# Fitting a helical minibinder to a ferredoxin

A binder at this site on ferredoxin from Synechococcales had to meet two kinds of chemistry at once: loops exposing nonpolar side chains and backbone carbonyls, and nearby acidic groups that are costly to bury without a partner. All structures and outcomes here were predicted by computer, with no experimental check.

Target: MGGELRERGVYVDEVTCIGCKNCAHVAPNTFTIEQEHGRSRAFSQNGDDEAVIQEAIDTCPVDCIHWVPYDELKQLEEKGSINKSAP

Starting binder, 63 residues: SRRRRRLIREAIRLMVRFYRRMREGKLTDENRRLFREMKRRFREAVRNGKLAELIEELRRILQ

Predicted complex (target, then binder):
Amino acid sequence: MGGELRERGVYVDEVTCIGCKNCAHVAPNTFTIEQEHGRSRAFSQNGDDEAVIQEAIDTCPVDCIHWVPYDELKQLEEKGSINKSAP
Amino acid sequence: SRRRRRLIREAIRLMVRFYRRMREGKLTDENRRLFREMKRRFREAVRNGKLAELIEELRRILQ
Repeated sequence: MGGELRERGVYVDEVTCIGCKNCAHVAPNTFTIEQEHGRSRAFSQNGDDEAVIQEAIDTCPVDCIHWVPYDELKQLEEKGSINKSAP
Repeated sequence: SRRRRRLIREAIRLMVRFYRRMREGKLTDENRRLFREMKRRFREAVRNGKLAELIEELRRILQ
């Protein structure tokens, strides 16, 4: 129930992201900058506290980071950034 | 350009410090609105090339 209790995950809209790296500095155990296009991507859903992730969301200058239901996260990751470029 | 990217990062770093200072005093509706306005000013400064001016203002506020 502990790790399973996070009913929502965080997802980055890579199209909107400007590559400023702020979220990776605020929540370094959740966000990374992918090498192909220099955009933010969530690599872990249990690396930082929810409050830390919320700060990254609040401070994103283009508001490209969103909470999504955990069930939807898998589908978004399969369709989104992986399909846009072949890293 | 590299200088433009560096100015963007510095402005964002200062805006995060501004956010944290406001949050220490508790996030009110007024403070949330002020931070949203600061984001708007940042985006305009990127477009108009006036990031250095915004950075100087943020540094004065954060002193």

Initially, the binder's first helix set Ile12 against target Cys20, Asn22 and Pro61, and Tyr19 against target Glu55, Asp58 and Thr59. From its second helix, Lys39, Phe42 and Arg43 engaged the region around target Pro61. Edited positions below always belong to the binder.

## 1. Positions 9, 16 and 43

With asparagine in place of Arg9, alanine in place of Val16 and tyrosine in place of Arg43, the variant ranked lower than the start. No reliable pose emerged. Losing Arg43's hydrogen bond to the target's Pro61 backbone may have contributed, but the edits could not be separated.

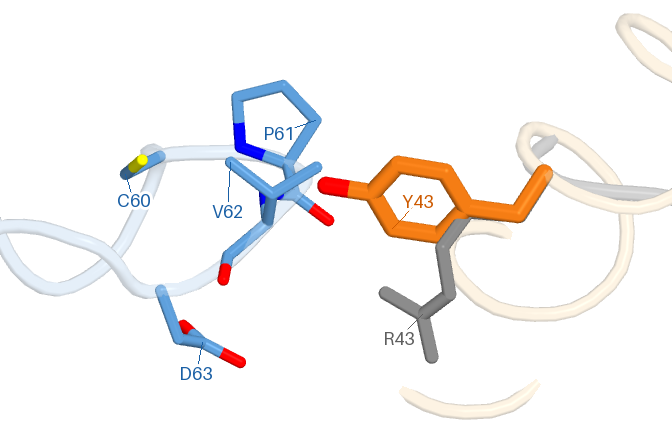
Tyrosine (new, orange) in place of Arg43 (old, gray), overlaid on the earlier pose beside target residues Cys60 to Asp63 (blue). These views use one predicted model apiece and draw its polar contacts as dashes; the description keeps to bonds found in a majority of the models.

## 2. Positions 9, 12 and 42

Tyrosine in place of Arg9, arginine in place of Ile12 and methionine in place of Phe42 also ranked lower. The binder's placement was uncertain. Ile12 and Phe42 had both covered target Pro61, so the variant plausibly disturbed a nonpolar patch.

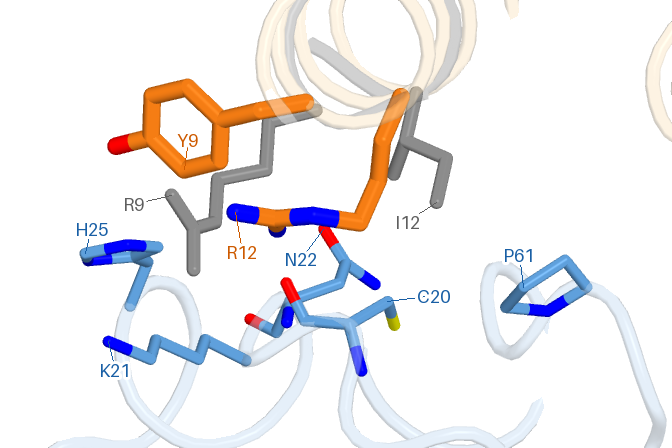
Arg12 and Tyr9 on the earlier pose, near target Cys20, Asn22 and Pro61.

## 3. Positions 35, 43 and 46

Histidine in place of Phe35, glutamine in place of Arg43 and methionine in place of Val46 improved the modelled interface, making this the running best. His35 still rested on target Thr59. Gln43 kept the hydrogen bond to target Pro61's backbone and added one to Asp63, while Met46 grazed target Val62.

The pose also shifted: binder Tyr19 traded its hydrogen bond to target Asp58 for one to Glu55, and binder Arg20 lost its salt bridge to Glu55. No single edit could claim the gain.

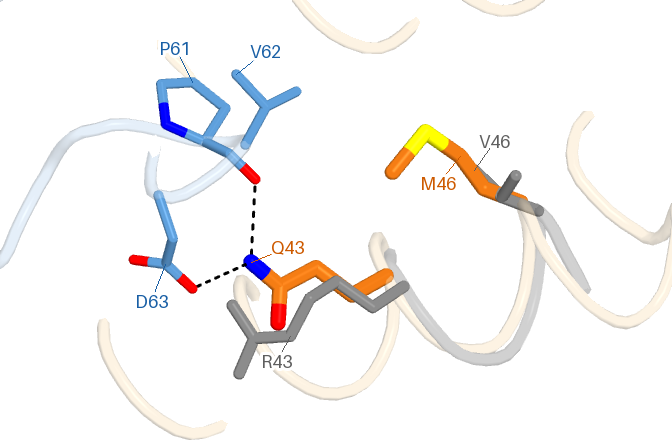
Gln43 and Met46 near target Pro61, Val62 and Asp63, with the old binder overlaid on the new pose.

## 4. Positions 8, 16 and 19

Glutamate in place of Ile8, tyrosine in place of Val16 and arginine in place of Tyr19 ranked far lower. Tyr19 had lain against target Asn22, Val26, Glu55 and Thr59. Its ring may have been an important support in this design, though without a dependable pose that remained a guess.

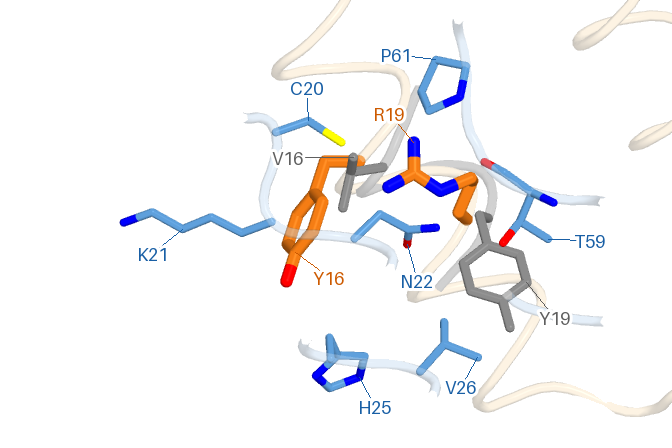
Arg19 and Tyr16 on the earlier pose, near target Cys20, Asn22, Val26 and Thr59.

## 5. Positions 9, 19 and 23

The variant with leucine in place of Arg9, arginine in place of Tyr19 and lysine in place of Arg23 ranked far lower too. It could not be placed confidently. Of the replaced residues, only Tyr19 had steadily touched the target, again suggesting that this running best depended on it.

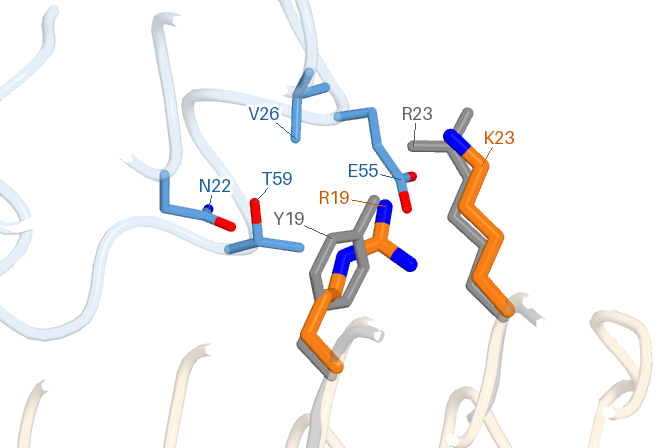
Arg19 and Lys23 on the earlier pose, near target Val26, Glu55 and Thr59.

## 6. Positions 8, 12 and 16

With glutamate in place of Ile8, alanine in place of Ile12 and tyrosine in place of Val16, the variant ranked higher and was carried forward. Glu8, like isoleucine, only brushed target Ile18. Ala12 kept target Cys20 but gave up Ile18 and Pro61. Where valine had met target Cys20, Tyr16 spread over Asn22, Val26 and Thr59, and binder Phe42 now reached target Ile18.

Variant 4 shared two of these edits, so their value apparently depended on keeping Tyr19, shrinking residue 12, or both.

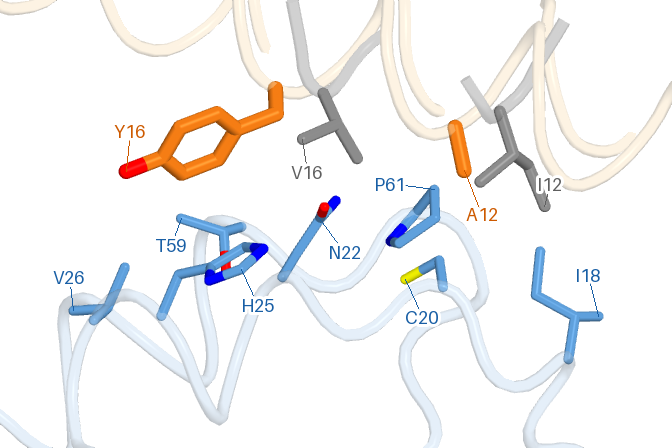
Ala12 and Tyr16 with target Ile18, Cys20, Asn22, Val26 and Thr59.

## 7. Position 9

Leucine in place of Arg9 improved the modelled interface and was kept. Arginine had found no stable partner, whereas leucine settled against target Cys20, probably extending the nonpolar cover of that loop. Hydrogen bonds also appeared between binder Arg5 and target Ile18's backbone, and between binder Ala12's backbone and target Asn22.

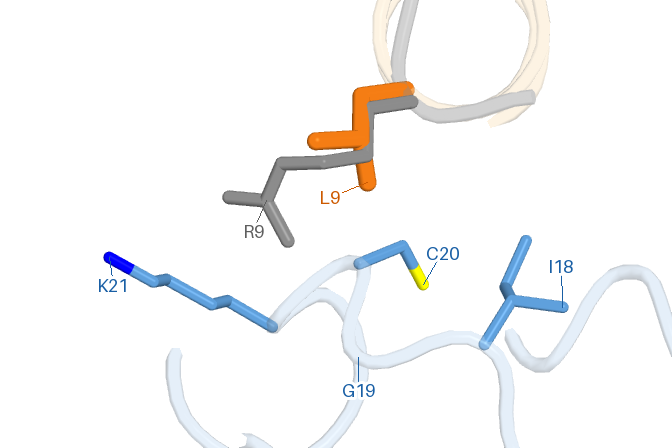
Leucine in place of Arg9, beside target Ile18 to Lys21.

## 8. Positions 16, 35 and 43

Given leucine in place of Tyr16, tyrosine in place of His35 and methionine in place of Gln43, the modelled interface deteriorated sharply. Leu16 fell short of target Val26, and Met43 lost glutamine's hydrogen bonds and its contact with target Val62. A new hydrogen bond from Tyr35 to target Asp58's backbone evidently did not compensate.

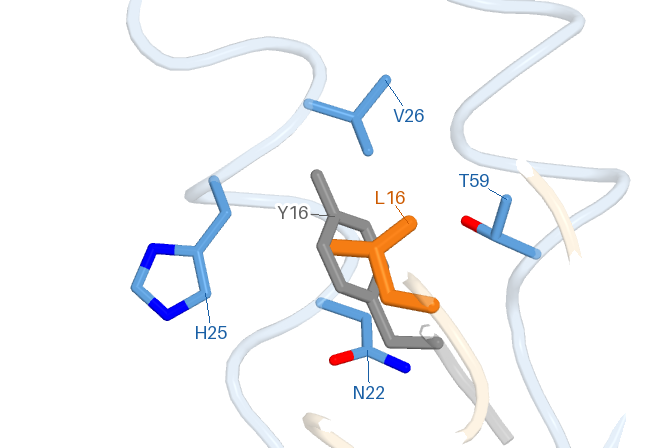
Leucine in place of Tyr16, near target Asn22, Val26 and Thr59.

## 9. Position 43

Methionine in place of Gln43, alone, ranked about level, and the running best kept glutamine. Methionine retained contact with target Val62 without the hydrogen bonds to Pro61 and Asp63. Those bonds therefore seemed dispensable, and variant 8's decline more likely came from its other edits or the combination.

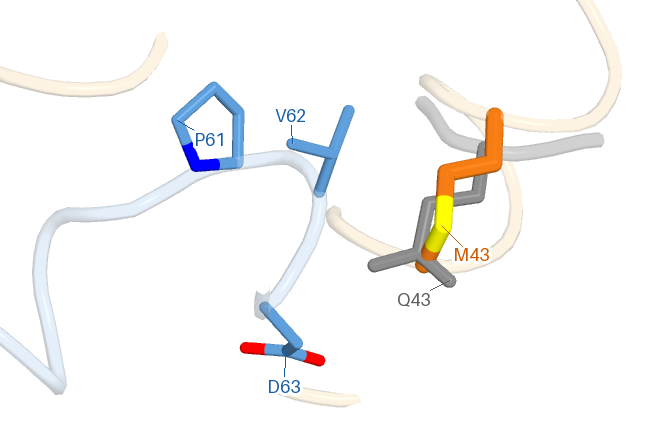
Methionine in place of Gln43, beside target Pro61, Val62 and Asp63.

## 10. Positions 8, 23 and 42

Aspartate in place of Glu8, tyrosine in place of Arg23 and leucine in place of Phe42 ranked lower. Position 8 stayed marginal, but Tyr23 forfeited a salt bridge to target Glu55, and Leu42 held target Pro61 while losing Ile18 and Val62. Binder Arg5 also approached the like-charged target Arg39. Any of these could have hurt.

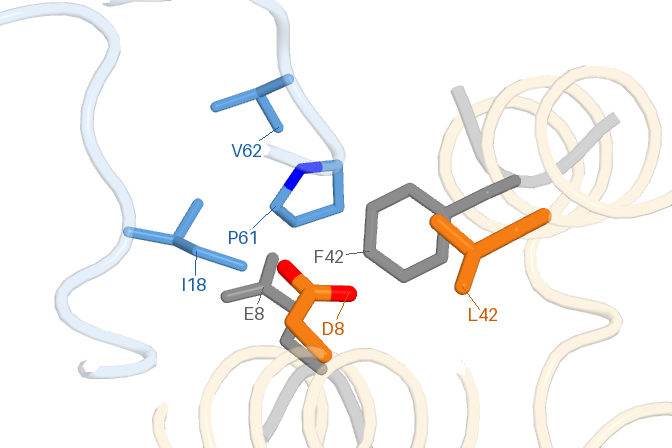
Leu42 and Asp8 with target Ile18, Pro61 and Val62.

## 11. Positions 19, 20 and 50

Arginine in place of Tyr19, methionine in place of Arg20 and arginine in place of Lys50 ranked higher, giving a new running best. Arg19 preserved tyrosine's contact with target Thr59 and formed salt bridges with Glu55 and Asp58, a natural match for this acidic helix. Met20 only skimmed the target, and Arg50 made no lasting contact.

Arg19 had accompanied steep declines in variants 4 and 5. Perhaps it worked here because Tyr16, now alongside Ala12 and Leu9, supplied packing once left to Tyr19, though no variant isolated this.

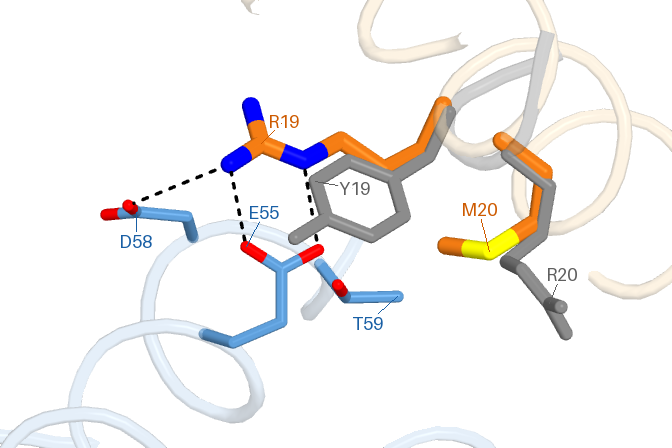
Arg19 and Met20 with target Glu55, Asp58 and Thr59.

## 12. Positions 9, 23 and 46

With phenylalanine in place of Leu9, asparagine in place of Arg23 and phenylalanine in place of Met46, the modelled interface deteriorated greatly. Phe9 merely grazed the target's Cys20 loop, Asn23 reduced the salt bridge with target Glu55 to a hydrogen bond, and Phe46 met target Ile18 instead of Val62. Binder Met15 also lost target Pro61, suggesting a wider misfit.

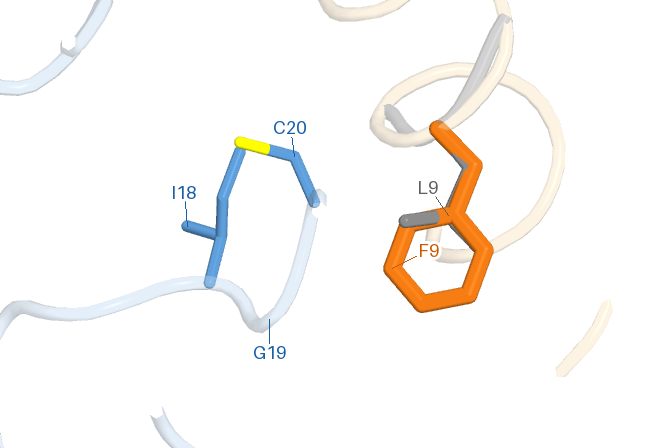
Phenylalanine in place of Leu9, beside target Ile18, Gly19 and Cys20.

## 13. Position 42

Tyrosine in place of Phe42 ranked lower. The ring stayed on target Pro61 but lost Ile18, presumably because the added hydroxyl suited this nonpolar spot poorly.

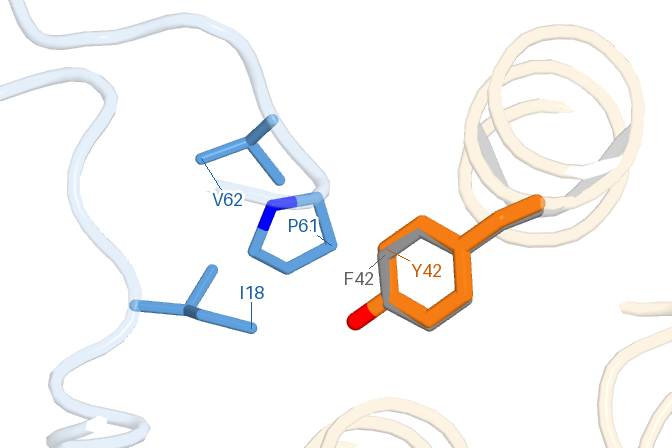
Tyrosine in place of Phe42, near target Ile18, Pro61 and Val62.

## 14. Positions 16, 19 and 43

A variant carrying asparagine in place of Tyr16, glutamine in place of Arg19 and lysine in place of Gln43 ranked far lower. It yielded no trustworthy pose. Removing both the ring over target Asn22 and Thr59 and the charge facing Glu55 and Asp58 was a plausible cause.

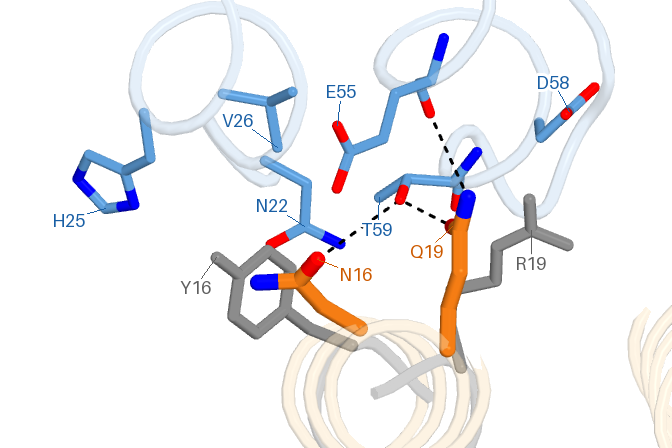
Asn16 and Gln19 with target Asn22, Glu55, Asp58 and Thr59.

## 15. Positions 12, 15 and 35

Lysine in place of Ala12, leucine in place of Met15 and leucine in place of His35 ranked much lower. The pose was unresolved. Ala12 had sat against target Cys20, and Met15 against Pro61. As in variant 2, a long cation at position 12 may not have fitted, but neither variant tested that alone.

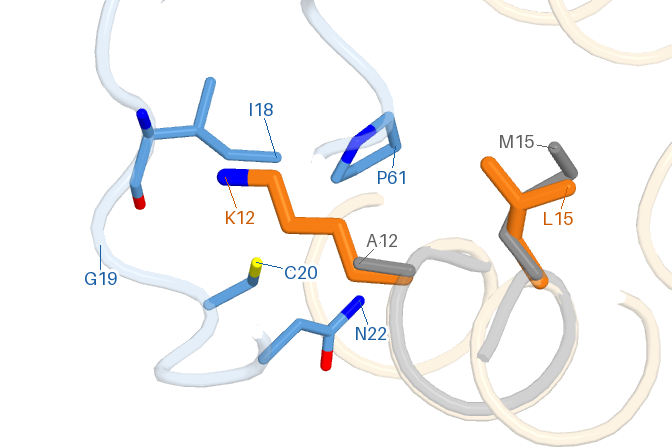
Lys12 and Leu15 on the earlier pose, near target Cys20, Asn22 and Pro61.

## 16. Position 42

With leucine in place of Phe42, the modelled interface deteriorated severely. Leucine touched target Pro61 but not Ile18, while binder Met15 and Gln43 lost their packing on target Pro61 and Val62, respectively. New contacts elsewhere, including binder Met46 on target Ile18, apparently could not replace a ring spanning both loops.

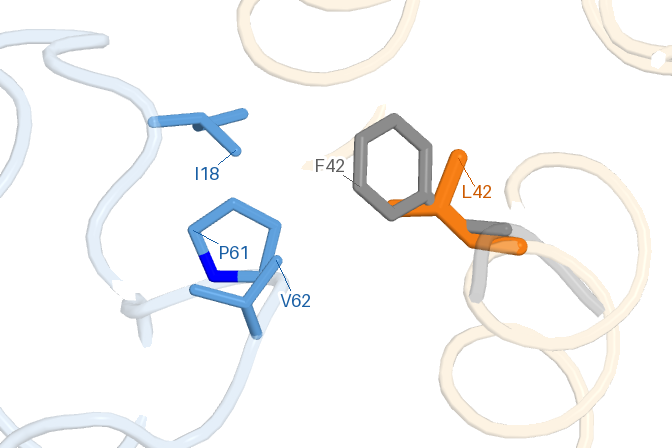
Leucine in place of Phe42, near target Ile18, Pro61 and Val62.

## What the target asked of a binder

Variant 11 was the best overall and ranked far higher than the start, with a confidently predicted interface. It combined the edits of variants 3, 6, 7 and 11.

Final binder: SRRRRRLELEAARLMYRFRMRMREGKLTDENRRLHREMKRRFQEAMRNGRLAELIEELRRILQ

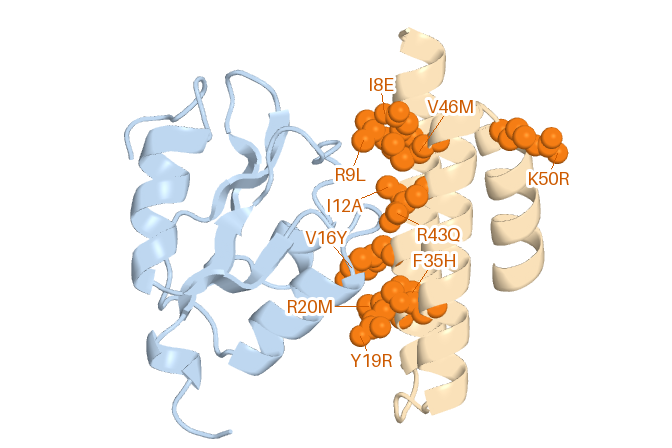
The final complex, with the target pale blue, the binder pale orange and changed side chains as orange spheres.

The predictions favored nonpolar cover for the target's loops, most clearly binder Leu9 on Cys20 and binder Phe42 across Ile18 and Pro61, each supported by single edits. Grouped edits pointed to a small residue at 12, an aromatic at 16 and, in that setting, arginines at 19 and 23 facing the acidic helix. Binder Lys39 engaged target Asp63 and nearby backbone but was never varied, Met15 and Met46 added packing, and position 43 accepted glutamine or methionine.

The predictions disfavored leucine or tyrosine at 42 and, less certainly, long charged residues at 12, aromatics at 9, and removing the ring at 19 before the neighbouring packing was in place.